Shaping a minibinder for a bacterial tetratricopeptide repeat protein

A methionine on a helix near the target's C-terminus lay at the heart of the site, with hydrophobic side chains from the binder gathered around it. The target was a tetratricopeptide repeat-containing protein from Bacillaceae, possibly just one domain of it, and the binder was a 71-residue miniprotein with three helices. All structures and binding effects here were model predictions, and experiments might show something different.

The target sequence: MGLMQWLKGGKQEEEKPAYPEINMEKKEQEIKDLRHSLESDTEPDTRVEKLNQLGAVLFQTGKVSEAIEIWEESVGFYEKPGYPHGKLMEAYTKKQTDAWKTGDDEASEYYAAKIDGLMKTNKDSIRYNN

The starting binder: SEEEEDSKQFLINAIFYLASRYIRRNGSIEDFDELMEFYERLKEGASLEELRRLFIYFLDLAEEEERRRRR

The predicted pose of the binder on its target:
């Protein structure tokens, strides 16, 4: 009830700019190049940057499960929430919502648990860091 | 800054999750379409302060709902 009023109160704008088309061939080549580079890159800072980039391109091209795997490795290098944590929330939420809409309860519960776990590790930080 | 944008992204997705869970339990598929539009608007313009306030609001709502369901 209050949630719906909140949502409707923000609804007002229809103008959207045209979006440029994504060049899938360039994105697929970028994925291949990043995966190849990662095969030998063990330096944490450069590896994290490449993992974050790879996850982003995978996500942009619809390969959400692959993006999740990549970003899950990236978060292992972080001492506190950063770029991949927000992206994982977005990716898990997309997977959970799609599973819920199609009646795949097992997948829905799996991704809900991933989201809950990610939220719990950061809940106190969000509330107390204003 | 990059750190601020990362925090915004995390909060936006957390808010979306809590609201979508609430709709799955208490609403309809039509409410979900409106939630998706709200999500896009949050990504476009919400400040970090607004997002923190919204997150705490939805988190408290979800915790109260869980206590109600357990009792």
């Amino acid at each position: 009830m209050g949630l719906m009023q909140w949502l409707k109160g923000g609804k007002q704008e229809e103008e959207k700019p045209a979006y440029p088309e994504i060049n899938m061939e360039k994105k697929e080549q970028e994925i291949k190049d990043l995966r190849h580079s990662l095969e030998s890159d063990t330096e944490p800072d450069t590896r994290v940057e490449k993992l974050n980039q790879l996850g982003a391109v995978l996500f942009q091209t619809g390969k959400v499960s692959e993006a999740i795997e990549i970003w899950e490795e990236s978060v292992g290098f972080y001492e506190k929430p950063g770029y991949p944590h927000g992206k994982l929330m977005e990716a898990y939420t997309k997977k959970q919502t799609d599973a819920w809409k199609t009646g795949d309860d097992e997948a829905s519960e799996y991704y809900a648990a991933k989201i809950d776990g990610l939220m719990k590790t950061n809940k106190d930080s969000i509330r107390y860091n204003n | 800054s990059e750190e601020e944008e990362d925090s915004k992204q995390f909060l936006i997705n957390a808010i979306f999750y809590l609201a979508s869970r609430y709709i799955r339990r208490n609403g309809s598929i039509e409410d979900f379409d409106e939630l998706m539009e709200f999500y896009e608007r949050l990504k476009e313009g919400a400040s970090l302060e607004e997002l923190r306030r919204l997150f705490i609001y939805f988190l408290d709502l979800a915790e109260e709902e869980e206590r109600r369901r357990r009792r």

Each trial made one or two swaps in the reference, meaning the best design up to that point. The starting binder was the first reference.

Trial 1 put leucine in place of the binder's Ala14, which rested against target Met119 from helix 1, and serine in place of Arg52, which grazed target Asn129 from helix 3. Relative to the reference, the pair made the predicted interaction weaker. The variant had no reliable pose from which to read contacts. Leucine may have crowded a spot sized for alanine, but either swap could have been responsible.

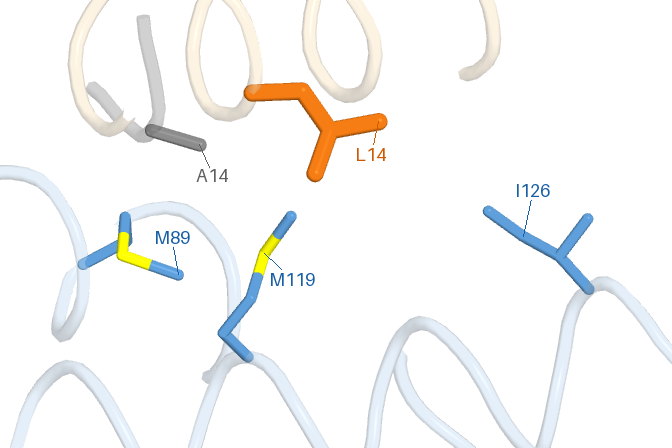
Leucine in place of Ala14 near target Met89, Met119 and Ile126, with the old side chain gray, the new one orange and target residues blue. Throughout, dashed lines are the polar contacts of just the one model drawn; the description keeps to bonds found in a majority of the models.

Trial 2 placed glutamate at the binder's Asp6 and methionine at Glu34. Asp6, in helix 1, lay against target Gly82 and Tyr83 and hydrogen-bonded to the Tyr83 backbone, while Glu34, in helix 2, touched target Lys8. These swaps tended to worsen predicted binding, and the complex could not be modelled with confidence. Glutamate's extra carbon might have misplaced the backbone bond, and methionine removed a negative charge beside a lysine.

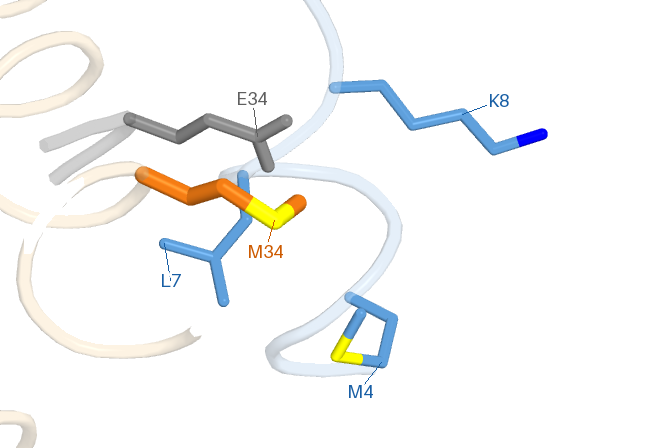
Methionine in place of Glu34, with target Met4, Leu7 and Lys8.

Trial 3 tested tyrosine in place of the binder's Arg24 and glutamine in place of Ile56. Arg24, late in helix 1, hydrogen-bonded to target Gln96 and leaned on Trp100; Ile56, in helix 3, met target Arg127. With these swaps, the binder likely ranked below the reference in predicted binding. Its placement was uncertain. A rigid ring may have been unable to copy arginine's reach, though the loss of isoleucine could also have mattered.

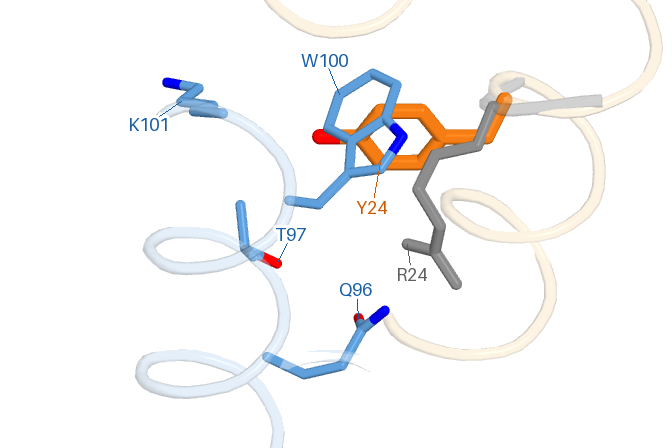
Tyrosine in place of Arg24, laid onto the earlier design's pose, with target Gln96, Thr97, Trp100 and Lys101.

Trial 4 introduced phenylalanine in place of the binder's Ala14, next to target Met119, and proline in place of Ile23, which contacted target Leu3 and Met4. The variant was predicted to bind less strongly, and no trustworthy pose emerged. Both swaps were plausible causes: phenylalanine needs far more room than alanine, and proline lacks the backbone NH that helps hold a helix together.

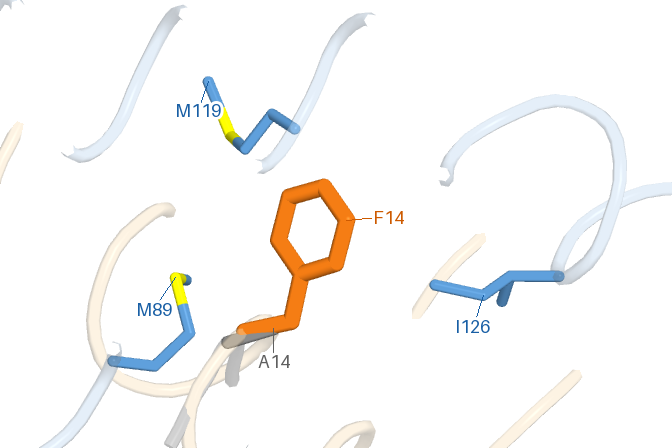
Phenylalanine in place of Ala14, with target Met89, Met119 and Ile126.

Trial 5 put tyrosine in place of the binder's Phe10, whose ring nestled among target His85, Gly86, Met89, Leu118, Asn122 and Ile126. Relative to the reference, the modelled interaction was neither stronger nor weaker, and the swap was not kept. Tyr10 held on to only Met89 and Ile126. Retaining an aromatic ring may have been enough, although the contacts did not explain why the reduced packing cost so little.

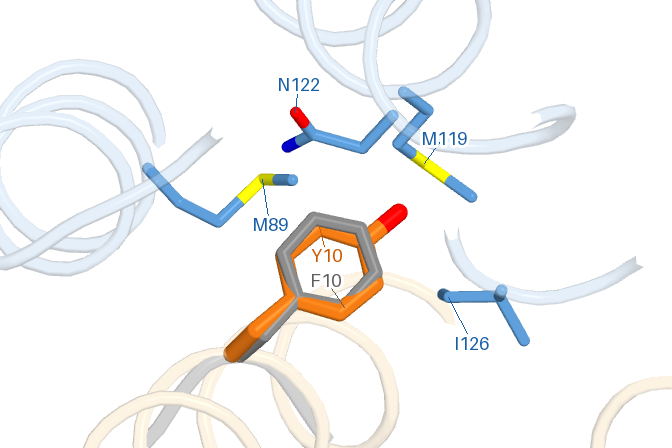
Tyrosine in place of Phe10, with the old binder laid onto the new pose, beside target Met89, Met119, Asn122 and Ile126.

Trial 6 changed the binder's helix 2, with tyrosine in place of Phe32 and lysine in place of Tyr39. Phe32 lay against target Thr97, Trp100 and Lys101, and Tyr39 just reached target Glu90. The pair tended to improve predicted binding, and both swaps entered the reference. Tyr32 kept only the Thr97 contact, Lys39 brushed Glu90, and the binder's Arg21 gained a salt bridge to target Asp116. Better charge pairing may have helped, but neither swap was tested alone.

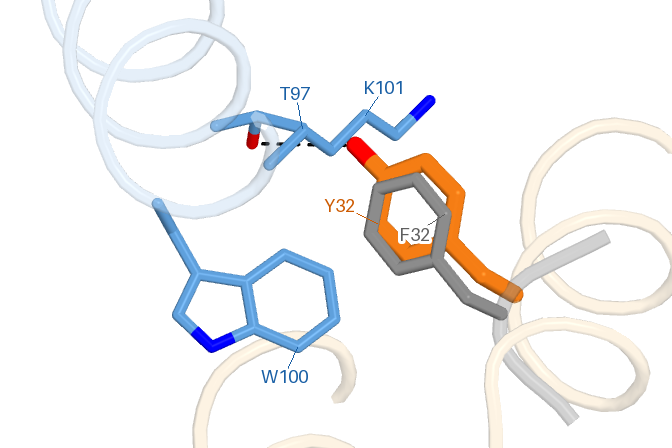
Tyrosine in place of Phe32, with target Thr97, Trp100 and Lys101.

Trial 7 used threonine in place of the binder's Asn13 and tyrosine in place of Leu54. Asn13, in helix 1, hydrogen-bonded to the backbone of target Gly86 and touched Met89 and Glu90; Leu54, in helix 3, sat against target Trp6. With these swaps, the binder ranked below the reference in predicted binding. Thr13 touched only Met89, and Tyr54 made no lasting contact. Threonine was perhaps too short to replace the amide, and the lost packing on Trp6 may have added to the cost.

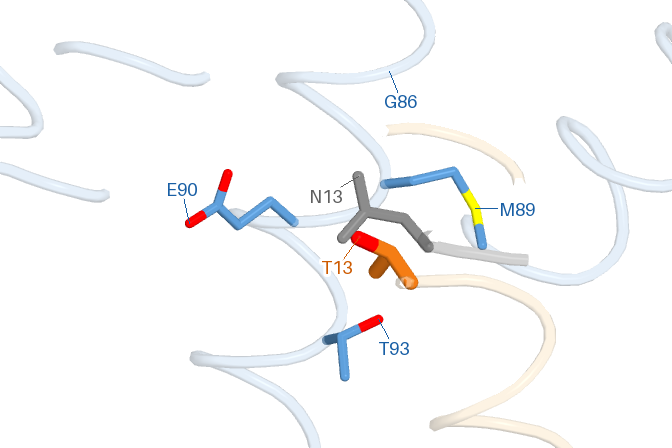
Threonine in place of Asn13, with target Gly86, Met89, Glu90 and Thr93.

Trial 8 put tryptophan in place of the binder's Arg41, a helix 2 residue that by then only skimmed target Leu7, Gly9 and Gly10. The variant probably bound less strongly, according to the prediction. Trp41 merely grazed target Gln12. Such faint contacts explained little, though a bulky ring may have been awkward at this edge of the interface.

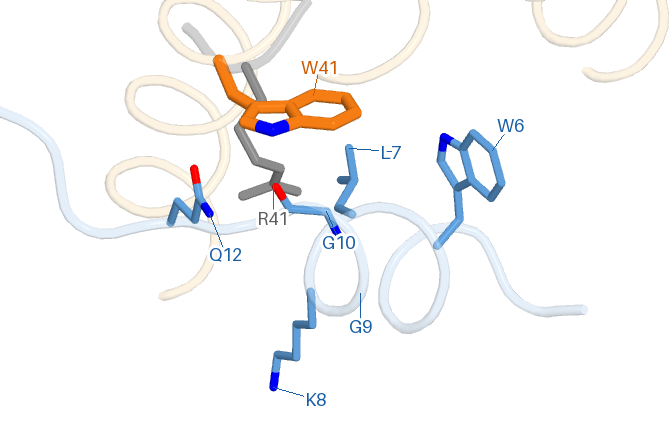
Tryptophan in place of Arg41, with target Trp6 through Gly10 and Gln12.

Trial 9 changed neighbours in the binder's helix 1, with methionine in place of Phe16 and lysine in place of Tyr17. Phe16 covered target Thr93, and Tyr17 lay on target Ile115 and Met119. Relative to the reference, the predicted interaction was weaker. Met16 had no persistent contact. Lys17 touched target Met89 and Ile115 and hydrogen-bonded to Thr93 but left Met119, and the binder's Asp6 lost its backbone bond to target Tyr83. Flexible chains probably covered this largely nonpolar surface less well than rings.

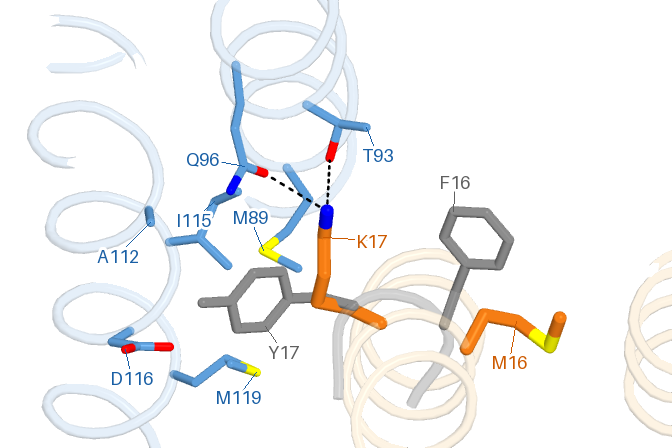
Lysine in place of Tyr17 and methionine in place of Phe16, with target residues including Met89, Thr93, Ile115 and Met119.

Trial 10 combined isoleucine in place of the binder's Ala14, against target Met119, with serine in place of Arg52, which lightly touched target Ile126 and Asn130. This pair tended to worsen predicted binding greatly, and left no dependable pose. Leucine, phenylalanine and isoleucine at position 14 had now all accompanied a loss, which suggested tight space. Each came with a second swap, however, so crowding remained an inference.

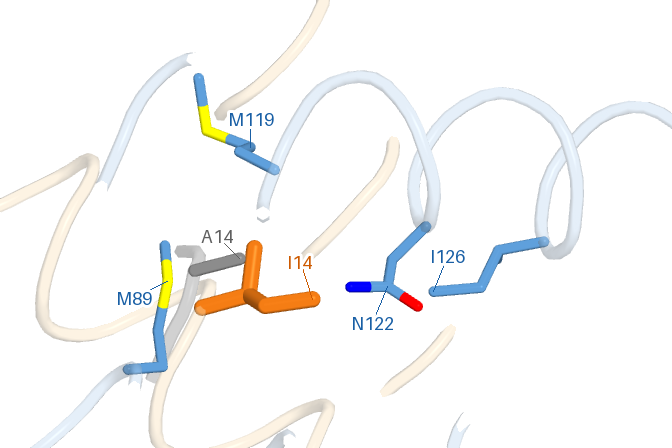
Isoleucine in place of Ala14, with target Met89, Met119, Asn122 and Ile126.

Trial 11 put methionine in place of the binder's Phe10, in its pocket around target Met89 and Leu118, and threonine in place of Tyr32, which touched target Thr97. With these swaps, the binder ranked far below the reference in predicted binding. No convincing complex was obtained. Since tyrosine had been tolerated at position 10, that pocket may have needed a ring, but position 32 lost one at the same time.

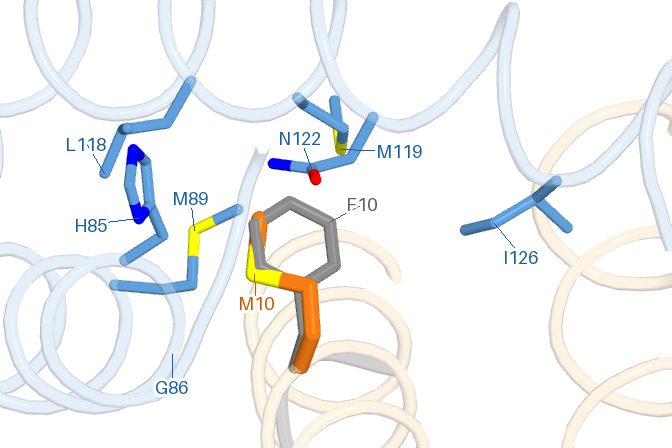
Methionine in place of Phe10, with target residues including His85, Met89, Leu118 and Ile126.

Trial 12 tested leucine in place of the binder's Ser20, a helix 1 residue with no regular target contact. The variant was predicted to bind more strongly and became the reference. Leu20 touched target Thr93 and Thr97 only lightly, but the binder's Arg24 gained a hydrogen bond to Thr97, and its Tyr57 met target Trp6. Leucine favors helices more than serine does, so it may have steadied this stretch while filling a little empty space.

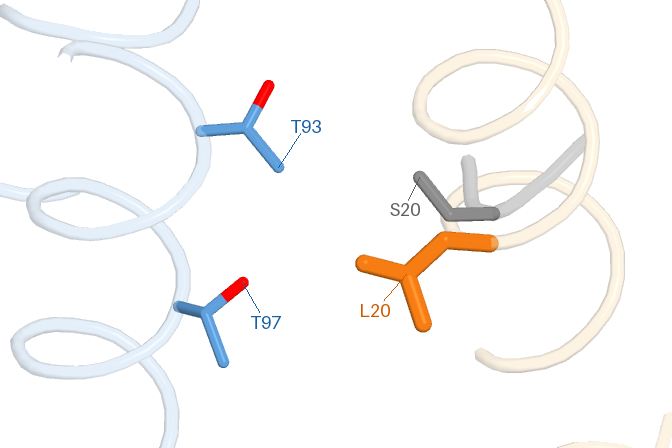
Leucine in place of Ser20, with target Thr93 and Thr97.

Trial 13 put leucine in place of the binder's Ser28, a loop residue clear of the target, and tyrosine in place of Phe55, which rested on target Met119 and Ile126 from helix 3. Relative to the reference, the predicted interaction was stronger, and both swaps were carried forward. Leu28 brushed target Met4, and Tyr55 kept the old ring's partners. Meanwhile the binder's Asp31, Arg41 and Tyr57 lost interactions with target Met4, Leu7 and Trp6, respectively. The contacts did not account for the gain.

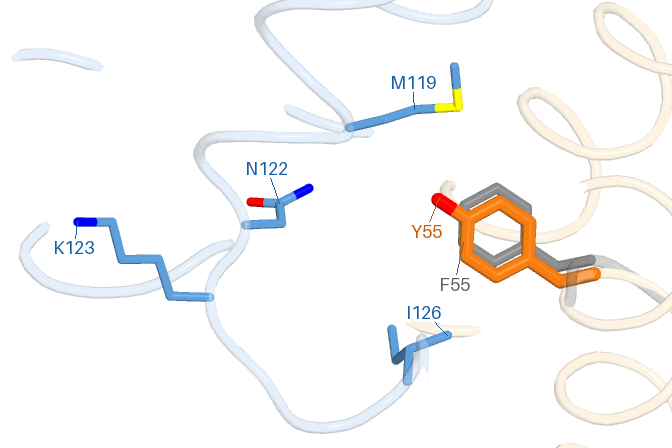
Tyrosine in place of Phe55, with target Met119, Asn122, Lys123 and Ile126.

Trial 14 used lysine in place of the binder's Arg24, which now hydrogen-bonded to target Gln96 and Thr97 while lying on Trp100. This swap tended to worsen predicted binding by a large margin. Lys24 retained Gln96 and Trp100 but lost Thr97, and new contacts from the binder's Ile29, Asp31 and Arg41 did not compensate. Positive charge alone was apparently insufficient. Arginine's flat guanidinium group can bridge several acceptors and lie against a ring, which lysine does less well.

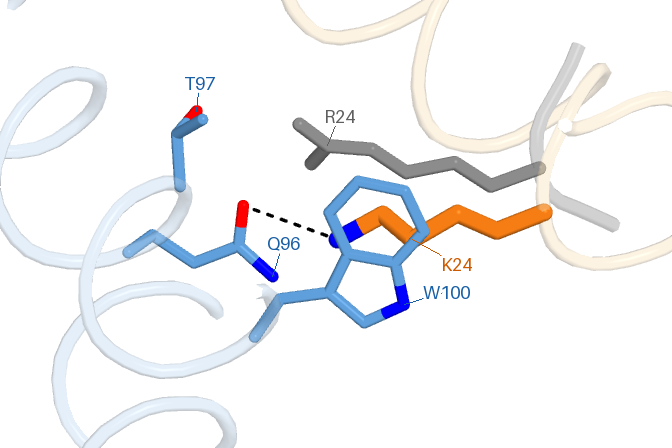
Lysine in place of Arg24, with target Gln96, Thr97 and Trp100.

Trial 15 exchanged charges on the binder's helix 2, with arginine in place of Glu34 and glutamate in place of Arg41. Glu34 skimmed target Met4 and Lys8, and Arg41 touched target Gly10. With this exchange, the binder likely ranked alongside the reference in predicted binding, and the reference stood. Arg34 lay against target Leu7 and hydrogen-bonded to its backbone, while Glu41 lost touch. The binder's Ile29 and Asp31 also reached target Trp100 and Leu7, respectively. Gains and losses may have cancelled.

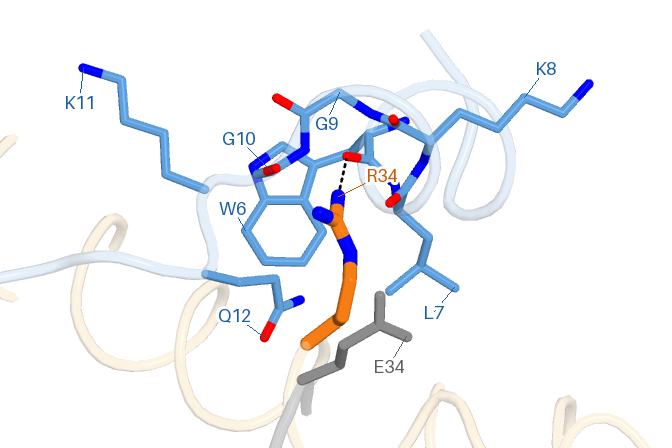
Arginine in place of Glu34, with target Trp6 through Gln12.

Trial 16 put phenylalanine in place of the binder's Arg24, the partner of target Gln96, Thr97 and Trp100, and tyrosine in place of Glu34, near target Met4 and Lys8. The variant probably bound less strongly, going by the prediction. Phe24 sat against Thr97 and Trp100 without hydrogen bonds, and Tyr34 met target Lys11. Packing alone seemed a poor substitute for arginine, although the contacts did not explain why lysine had fared worse still, and Tyr34 confounded the comparison.

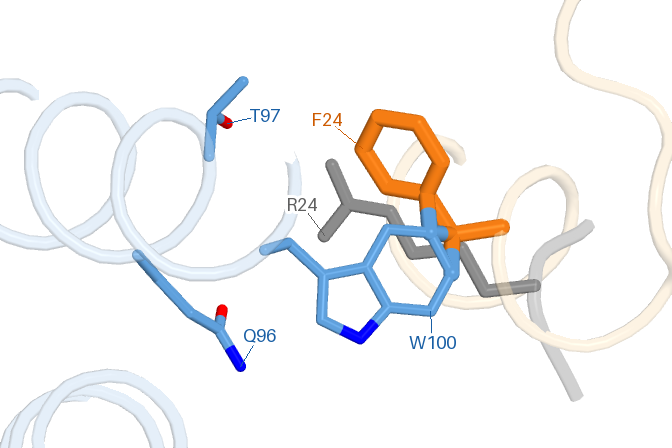
Phenylalanine in place of Arg24, with target Gln96, Thr97 and Trp100.

Trial 17 placed aspartate at the binder's Gln9 and asparagine at Tyr17. Gln9, in helix 1, touched target Gly86 and Lys87, and Tyr17 spanned target Thr93, Ile115 and Met119. Relative to the reference, the modelled interaction was weaker. Asp9 formed a salt bridge with Lys87, and the binder's Arg41 bonded to the backbone of target Leu7. Asn17 hydrogen-bonded to Thr93 and touched Ile115 but missed Met119, so lost nonpolar packing may have outweighed the polar gains.

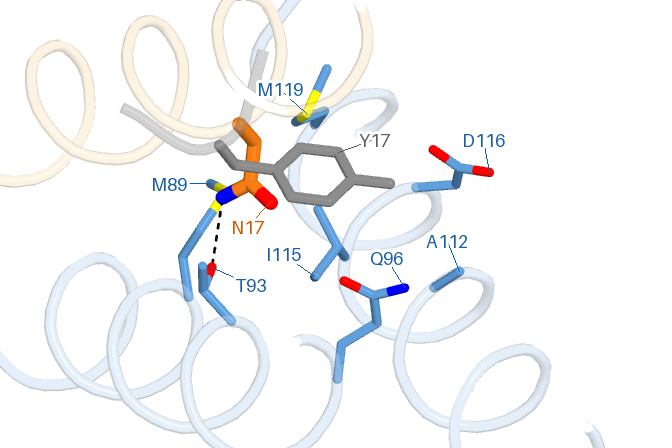
Asparagine in place of Tyr17, with target residues including Thr93, Ile115, Asp116 and Met119.

Trial 18 tested asparagine alone in place of the binder's Tyr17, the ring over target Thr93, Ile115 and Met119. The swap tended to worsen predicted binding sharply. Asn17 again reached Thr93 and Ile115 but not Met119. The binder's Gln9, Phe16 and Leu20 gained contacts, yet its Arg24 lost both hydrogen bonds, suggesting that the ring helped seat the whole helix. The milder loss in trial 17 hinted that Asp9 had offset some damage.

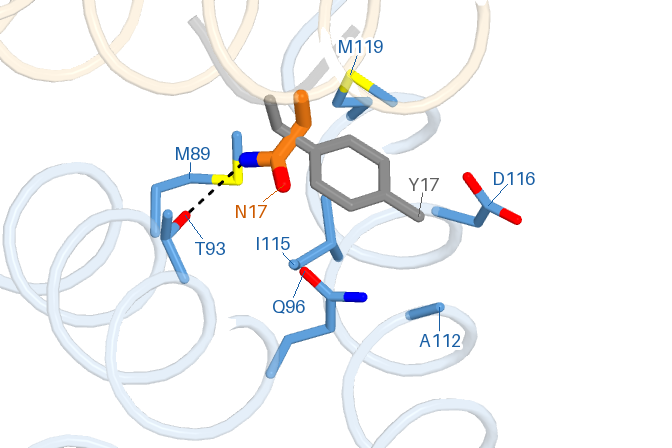
Asparagine in place of Tyr17, with target residues including Met89, Thr93, Ile115 and Met119.

The best design overall was the reference from trial 13, carrying Leu20, Leu28, Tyr32, Lys39 and Tyr55. It was predicted to bind far better than the starting binder, with a confidently modelled interface in which its Lys39 formed a salt bridge with target Glu90.

The final binder: SEEEEDSKQFLINAIFYLALRYIRRNGLIEDYDELMEFKERLKEGASLEELRRLYIYFLDLAEEEERRRRR

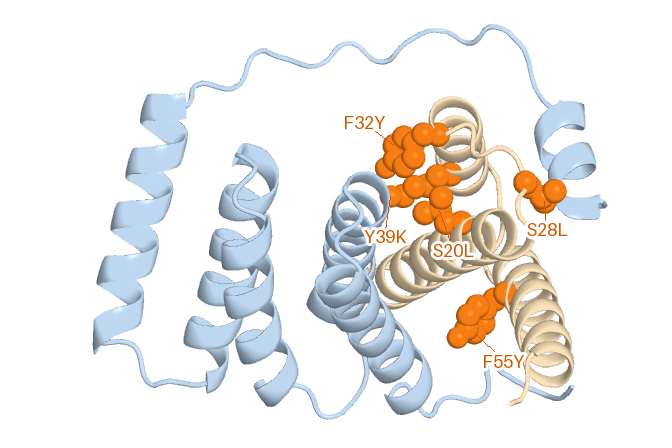
The whole final complex, with the target pale blue, the binder pale orange and side chains that differ from the start as orange spheres.

The predictions favored a binder whose first helix carried most of the interface. They favored an aromatic ring at position 10 beside target Met89, tyrosine at 17 over target Ile115 and Met119, leucine at 20 near target Thr93 and Thr97, and arginine at 24 against target Gln96, Thr97 and Trp100. Evidence from paired swaps, which was less certain, supported a small alanine at 14, asparagine at 13, a ring at 16, leucine at 54 against target Trp6, tyrosine at 55 on target Met119 and Ile126, and lysine at 39 facing target Glu90. The changes to avoid, on these predictions, were polar or charged replacements for the ring at 17, substitutes for arginine at 24, tryptophan at 41 and, more tentatively, added bulk at 14 or proline within helix 1.